User: The target is a lipocalin/cytosolic fatty-acid binding domain-containing protein from Cucujiformia, possibly a single domain of it.

Target sequence: MVLIEGKYAHQKSENLDEYFKANGVPYIPRKMMCSTNPTVEISKSGDKWTITTTTMFRTVAYTFKLGEGYEEHMPGTVLKSTTTLEGDKLITVCVAPNGSETVRTYSFSDEGMILTYKHKESQQEAIRHFKRL

Starting nanobody, numbered sequentially: EVQLVESGGGLVQAGGFLRLSCELRGSTLSNKIIAWFRQAPGKEREFVAGMRWDGSSTEFVKGRFTISRDNAKSTVYLQMSSLKPEDTAIYFCARVEARKDSPFYLFRFYWGRGTQVTVSS

Predicted starting complex, target first:
């Protein structure tokens, strides 16, 4: 099994602007986020996982148990999220109150981690490539 | 009252260099994120570069524009190199405040008045 816990540094991305646009992110924040080079830290304590994403603008962390719903808080909305482990992948499904769905897939390998984003309604996808630190 | 004052704009030929300055009057750079944006006529204001209080930075126009700071002067700089006509715009500095519980789209901006950069071919 590939090691999942650790720190990952952003290398490159693909199609982020169109993905964020499909998700309704306003123009200025969208361009700011597309220019960031996040660090992702994944850790586990007992049966709880924590994924921490740090950019120059902010740090966001979520702690969860696999298969159990948790909330991702946004201004004006709360997403219901569930993360599962399937082989060497962590898969997070997020559902908004209006039923729209997005999926984040963290795929781990000896080379690092690939984070794939999919907005189900629009079928827009984006990718961030990370190396393990 | 904290004011952001841009300077260093002007007319320059393609391939040239400019250094823009953003001075915070009435405050220091401590605990602040300062960013450069630009707006060409008829276009939306776009992000150029940002600098955190701890020295971390990001640049949208990588390889040509570099952001830096001088804490003693409460000033953030945008070093612009290899300028192109498409870089022609009003350049604004802003203090950027990330709103809590918003990972990517709820920010408060405190804008300067802008400085014109014109790049002739």
């Amino acid at each position: 099994m590939v090691l999942i816990e650790g720190k990952y540094a952003h290398q490159k991305s693909e199609n982020l602007d169109e993905y964020f646009k499909a998700n309704g992110v306003p123009y200025i924040p969208r361009k700011m986020m597309c220019s960031t080079n996040p660090t992702v830290e994944i850790s586990k304590s007992g049966d709880k996982w924590t994924i921490t994403t740090t950019t120059m603008f902010r740090t966001v962390a979520y702690t969860f148990k696999l298969g159990e719903g948790y909330e991702e808080h946004m201004p004006g909305t709360v997403l219901k999220s569930t993360t599962t482990l399937e082989g060497d992948k962590l898969i997070t499904v997020c559902v908004a109150p209006n039923g729209s769905e997005t999926v984040r897939t963290y795929s781990f390998s000896d080379e690092g981690m690939i984070l794939t984003y999919k907005h189900k309604e629009s079928q827009q996808e984006a990718i961030r490539h990370f190396k393990r630190l | 009252e904290v004011q952001l004052v841009e300077s260093g704009g002007g007319l320059v030929q393609a391939g040239g260099f400019l250094r823009l300055s953003c001075e915070l009057r009435g405050s220091t750079l401590s605990n602040k994120i300062i960013a450069w944006f630009r707006q060409a006529p008829g276009k939306e204001r776009e992000f150029v570069a940002g600098m955190r209080w701890d020295g971390s930075s990001t640049e949208f126009v990588k390889g040509r524009f570099t952001i830096s700071r001088d804490n003693a002067k409460s000033t953030v700089y945008l070093q612009m190199s290899s300028l192109k006509p498409e870089d022609t715009a009003i350049y604004f500095c802003a203090r950027v405040e990330a709103r809590k519980d918003s990972p990517f789209y709820l920010f408060r901006f405190y804008w300067g008045r802008g400085t014109q950069v014109t790049v002739s071919s």

All structures and effects here come from computational prediction, not from binding measurements.

The first trial is K100E, at a CDR3 lysine that grazes the target's Arg58. What happens?

Expert: It is predicted to be deleterious, and the start remains the current lead. The variant has no reliable placement on the target, so contacts cannot explain why an acid near an arginine fares poorly.

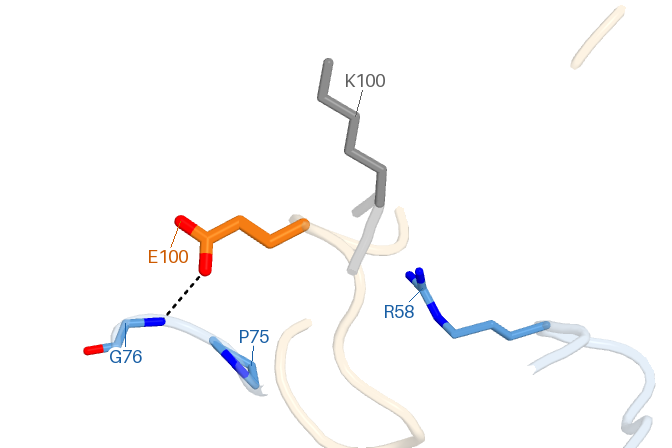
K100E near target Arg58 and Pro75, with the old side chain gray, the new one orange and target residues blue. These views use one predicted model apiece and draw its polar contacts as dashes; some don't hold up in repeat predictions, and the text doesn't count them.

User: CDR3's Phe109 rests on the target's helical Ile28 and Met32. What about F109L?

Expert: It is predicted to be neutral and is not kept. Leucine reaches only Ile28, but the binder's Val96 picks up Met32, perhaps compensating for the missing ring.

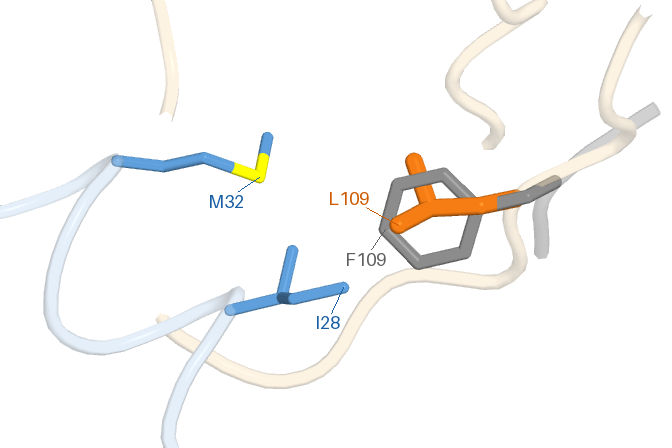
F109L with target Ile28 and Met32.

User: Next come I33F, S56A and Y105R together. CDR1's Ile33 lies against target Phe57, CDR2's Ser56 brushes Met56, and CDR3's Tyr105 sits on Pro26.

Expert: The variant ranks lower and is dropped. No dependable binding arrangement emerges. A charged arginine may suit that nonpolar surface badly, but no substitution can be singled out.

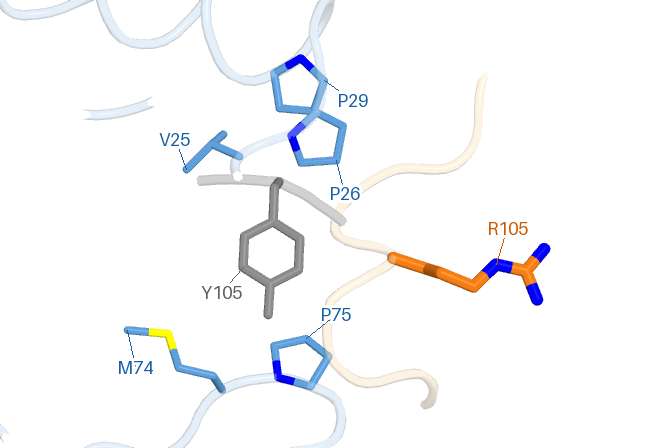
Y105R, overlaid on the earlier design's pose, near target Val25, Pro26 and Pro75.

User: And S56G, P103T and F107D? Ser56 skims target Met56; in CDR3, Pro103 skims Met33, while Phe107 packs against Pro29, Met32 and Phe57.

Expert: The set ranks about level, so the current lead stays. Gly56 and Asp107 make no lasting contact, and Thr103 meets target Arg58. The nanobody shifts, its Arg45 forming a backbone hydrogen bond to Tyr27 and its Arg52 switching from the Met56 backbone to that of Phe57. This rearrangement may offset the lost aromatic packing.

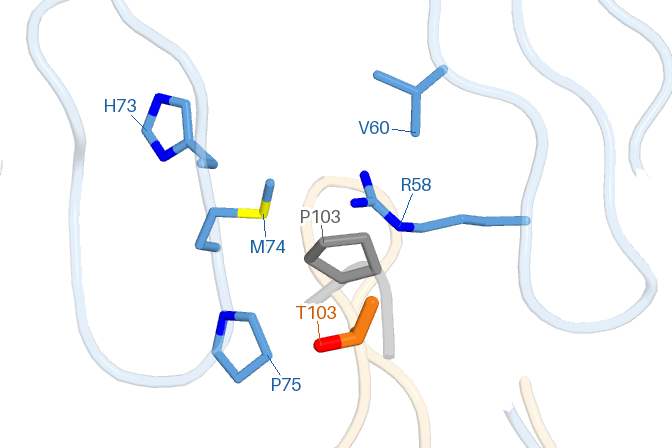
P103T near target Arg58, Val60 and His73.

User: How about T58D, D101Q and S102N? CDR2's Thr58 hydrogen-bonds to the target's Ser35 backbone and leans on Met56. In CDR3, Asp101 grazes Arg58 and His73, and Ser102 has no consistent partner.

Expert: This is a poorer predicted binder, and it is set aside. Its position on the target is uncertain. Losing the threonine hydroxyl could matter, though the CDR3 changes may contribute too.

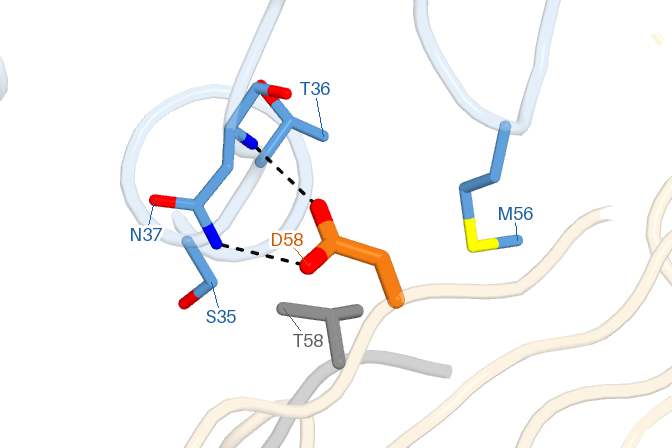
T58D near target Ser35, Thr36 and Met56.

User: CDR3's Leu106 touches Pro75, in a target loop. What does L106D do?

Expert: Predicted affinity rises, and this becomes the current lead. Aspartate still touches Pro75. Its neighbors gain packing, Pro103 on target His73, Phe104 on Val60 and Tyr105 on Val25, although Phe107 leaves Pro29. The benefit probably comes from CDR3 settling differently.

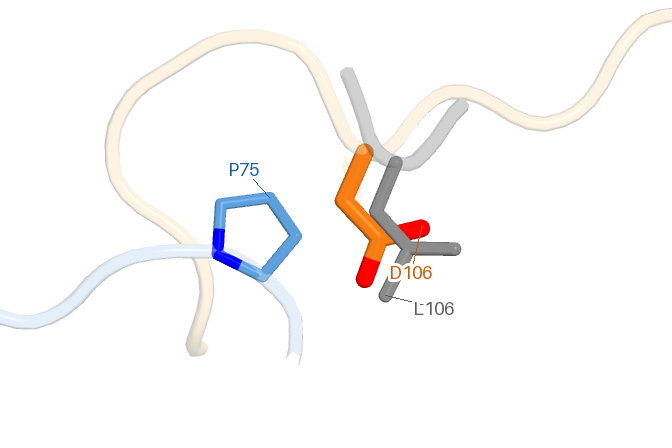
L106D beside target Pro75.

User: Now G50P, S102W and F107S. CDR2's Gly50 lightly touches target Met56, Ser102 makes a backbone hydrogen bond to Arg58, and Phe107 contacts Met32 and Phe57.

Expert: Predicted affinity falls sharply, and all are discarded. No trustworthy complex is obtained. Proline may strain the backbone, tryptophan may crowd the loop, and serine gives up a nonpolar ring, but these effects cannot be separated.

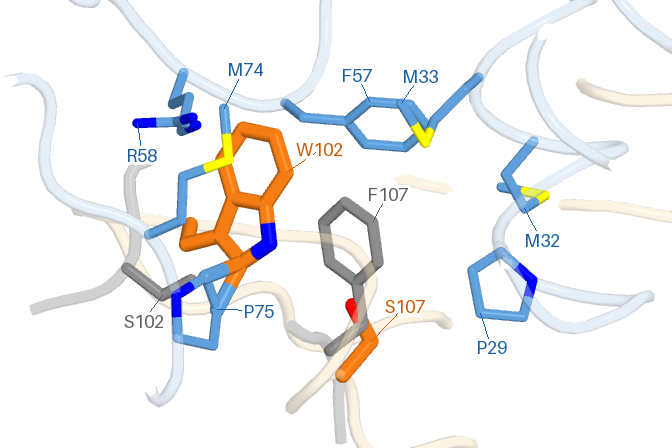
S102W and F107S near target Met32, Phe57 and Arg58.

User: What of G50L, R99E and F104M? Gly50 brushes target Met56. In CDR3, Arg99 has a backbone hydrogen bond to Arg58, and Phe104 covers Val60 and Met74.

Expert: The combination ranks lower and is not adopted. Glu99 only grazes Arg58, and Met104 retains just Met74. Leu50 reaches target Met56 and Phe57, while the binder's Phe47 and Val96 lose Phe57. Leucine may be displacing useful packing, though the lost hydrogen bond is also a candidate.

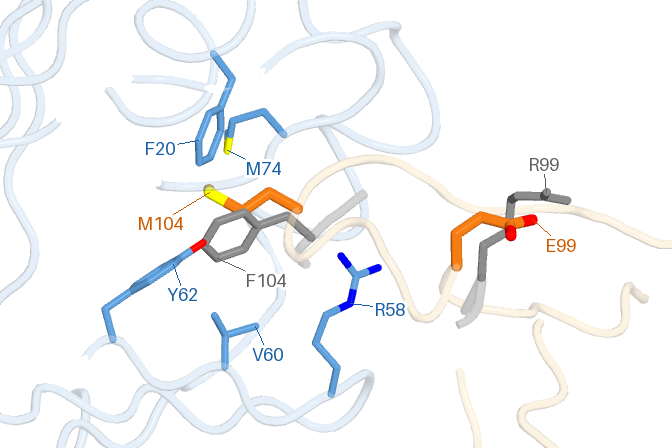
F104M and R99E near target Arg58, Val60 and Met74.

User: Tyr105 now lies among target Val25, Met33 and Pro75. How does Y105F fare?

Expert: It is predicted to be beneficial and joins L106D in the current lead. Phenylalanine keeps those partners and adds Phe20 and Met74, while the binder's Phe107 regains Pro29. This hydrophobic pocket probably prefers a ring with no hydroxyl to bury.

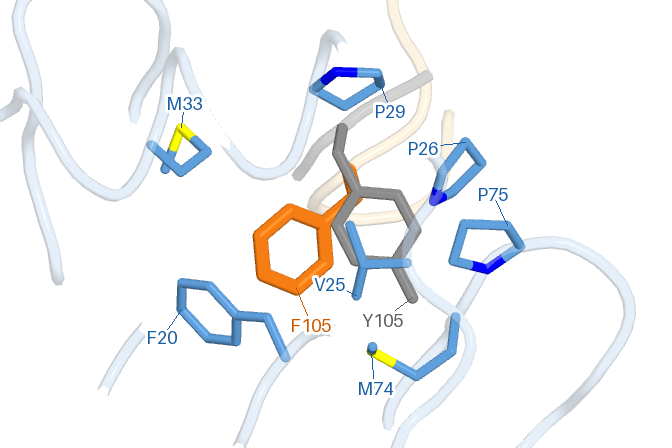
Y105F among target Phe20, Val25, Met33, Met74 and Pro75.

User: CDR3's Ala98 packs against target Arg58. What follows from A98G?

Expert: The design ranks lower, so alanine stays. Glycine hardly reaches Arg58, and the binder's Phe107 loses Met33. The methyl group likely provides both packing and some restraint on the loop.

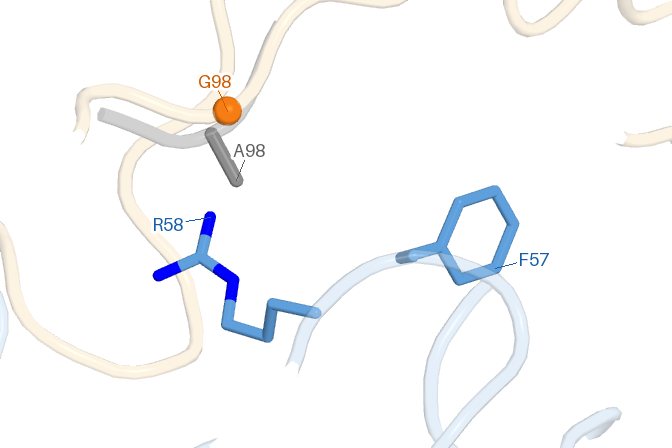
A98G near target Phe57 and Arg58.

User: Next are S102P, P103L and F107I. Ser102 and Pro103 both hydrogen-bond to target Arg58, and Pro103 also touches His73, Met74 and Pro75. Phe107 spans Pro29, Met32, Met33, Phe57 and Arg58.

Expert: This is a much poorer predicted binder, leaving the current lead unchanged. Pro102 moves onto Met74 and Pro75, Leu103 grazes Met74, and neither bonds to Arg58. Ile107 keeps only Pro29 and Phe57. The nanobody also shifts, costing Arg52 its hydrogen bond to the target's Met56 backbone. These losses probably add up.

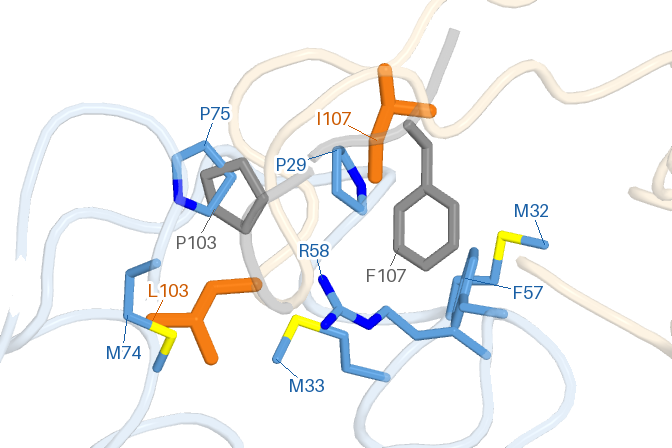
F107I and P103L near target Pro29, Phe57, Arg58 and Met74.

User: And R52N, P103G and F104E? CDR2's Arg52 packs on target Met56 and bonds to its backbone. Pro103 lies against His73, Met74 and Pro75, Phe104 against Met33 and Val60, and both have backbone hydrogen bonds to Arg58.

Expert: The result is a better predicted binder, and all three enter the current lead. Asn52 preserves the Met56 bond, Gly103 the Arg58 bond, and Glu104 only the Met33 contact. The binder's Asp106 gains a backbone hydrogen bond to Arg58, and its Thr58 reaches Phe57. Despite lost packing, a more flexible, acidic loop may fit better around the arginine, though no substitution can take individual credit.

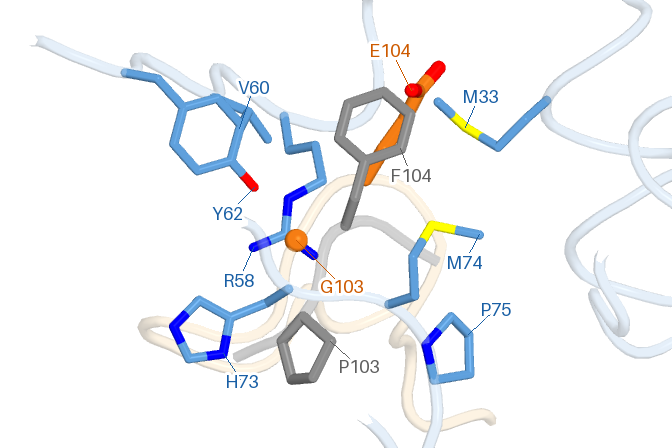
F104E and P103G near target Met33, Arg58 and Val60.

User: Arg99 contacts target Arg58 through a backbone hydrogen bond. What about R99Y?

Expert: It is predicted to be deleterious, so arginine is retained. Tyr99 makes the same bond, and the contacts do not explain the decline.

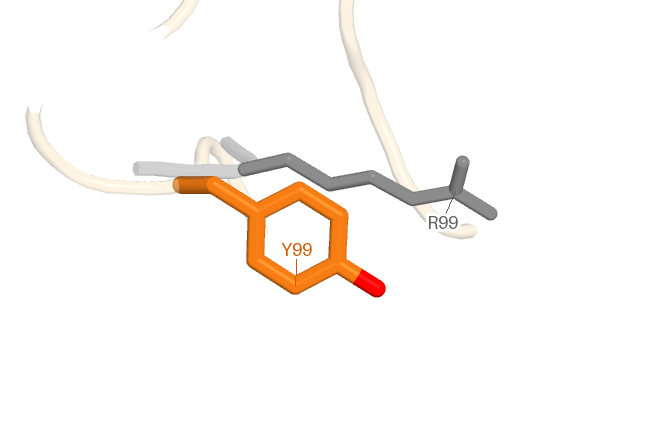
R99Y, with no target residue close enough to be drawn.

User: Then D101E, G103L and E104Y. Asp101 skims target Arg58 and His73, Gly103 bonds to Arg58 through the backbone, and Glu104 touches Met33.

Expert: The variant ranks far lower and is rejected. Glu101 brushes Val60, Tyr62 and His73. Leu103 trades its Arg58 bond for packing on Val60 and Tyr62, while Tyr104 takes up a backbone bond to Arg58 and contacts Met74. Added bulk may distort the loop. Both variants with Leu103 fare badly, but each carries other changes.

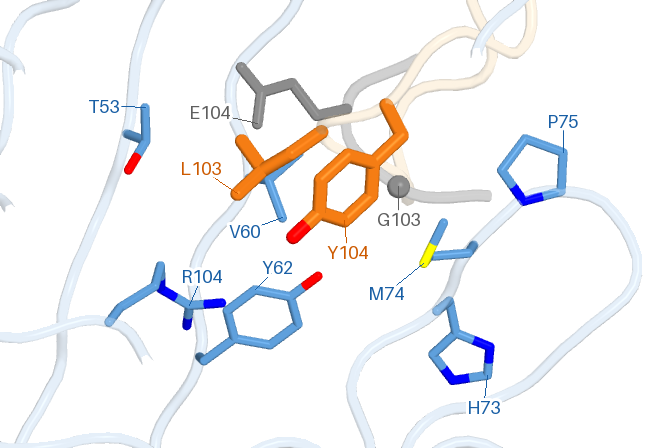
E104Y and G103L near target Val60, Tyr62 and Met74.

User: CDR2's Ser57 makes only glancing contact with target Met56. What does S57P do?

Expert: Predicted affinity falls, and serine stays. Proline has no stable partner, and the neighboring Thr58 loses its hydrogen bond to the target's Ser35 backbone. The rigid ring probably bends CDR2 out of position.

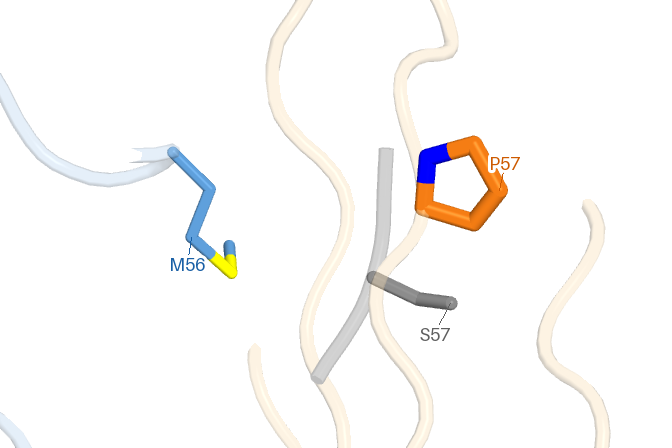
S57P beside target Met56.

User: Thr58 bonds to that Ser35 backbone and packs against target Met56 and Phe57. How about T58S?

Expert: It is predicted to be neutral, and threonine remains. Serine keeps the hydrogen bond and Met56 but loses Phe57, suggesting that the hydroxyl matters more than the methyl.

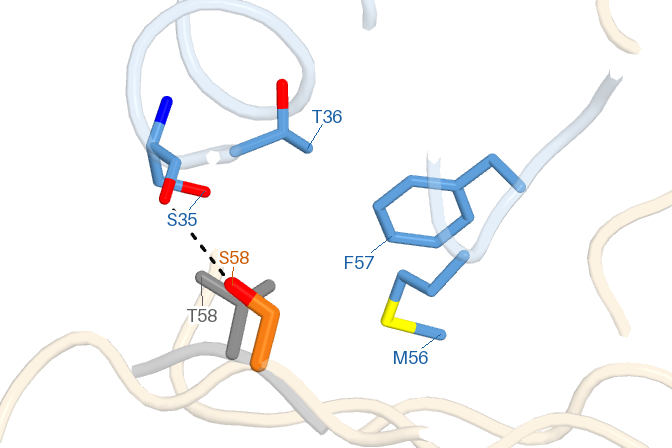
T58S near target Ser35, Met56 and Phe57.

User: Phe105 sits among target Phe20, Val25, Met33, Met74 and Pro75. What happens with F105Y?

Expert: It ranks lower, so phenylalanine stays. Tyrosine touches the same residues, while the binder's Thr58 loses Phe57. As in the earlier comparison at this position, burying a hydroxyl among nonpolar side chains is the likely cost.

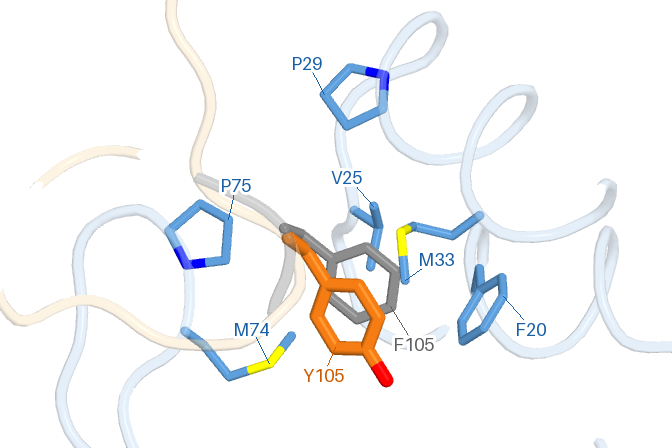
F105Y among target Phe20, Val25, Met33, Met74 and Pro75.

User: Which design is best overall?

Expert: The one carrying R52N, P103G, F104E, Y105F and L106D. It is a far better predicted binder than the start, and its modelled interface is moderately confident.

Final sequence: EVQLVESGGGLVQAGGFLRLSCELRGSTLSNKIIAWFRQAPGKEREFVAGMNWDGSSTEFVKGRFTISRDNAKSTVYLQMSSLKPEDTAIYFCARVEARKDSGEFDFRFYWGRGTQVTVSS

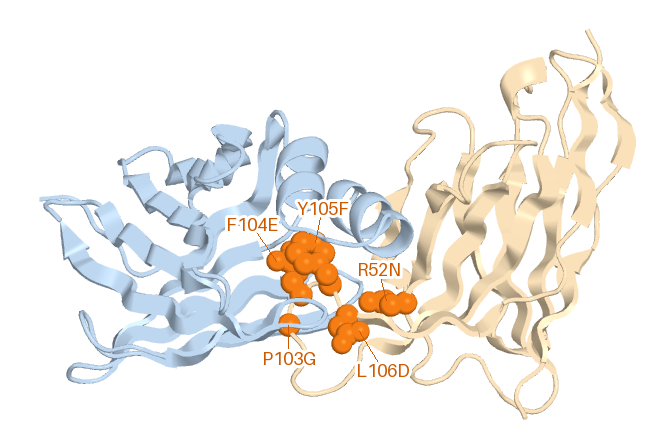
The final complex, with the target pale blue, the binder pale orange and side chains that differ from the start as orange spheres.

User: What does this target want from a binder?

Expert: The predictions favor nonpolar packing combined with backbone hydrogen bonds. The clearest preference is phenylalanine over tyrosine at binder position 105, in the pocket of target Phe20, Val25, Met33, Met74 and Pro75. The binder's Phe107, Phe109, Phe47 and Trp111 together cover target Ile28, Pro29, Met32 and Phe57. Leucine is tolerated at 109, and Phe107 is never tested alone.

Around target Arg58, the predictions favor Ala98 for packing and backbone hydrogen bonds from Arg99, Gly103 and Asp106. Aspartate outranks leucine at 106, whereas Gly103, Glu104 and Asn52 are supported only as a group. In CDR2, Asn52 bonds to the target's Met56 backbone, and a small hydroxyl side chain at 58 bonds to that of Ser35.

The predictions disfavor proline at binder position 57, glycine at 98, tyrosine at 99 and glutamate at 100. Less certainly, since the evidence comes from combined substitutions, they also argue against enlarging Gly50 or placing leucine at 103.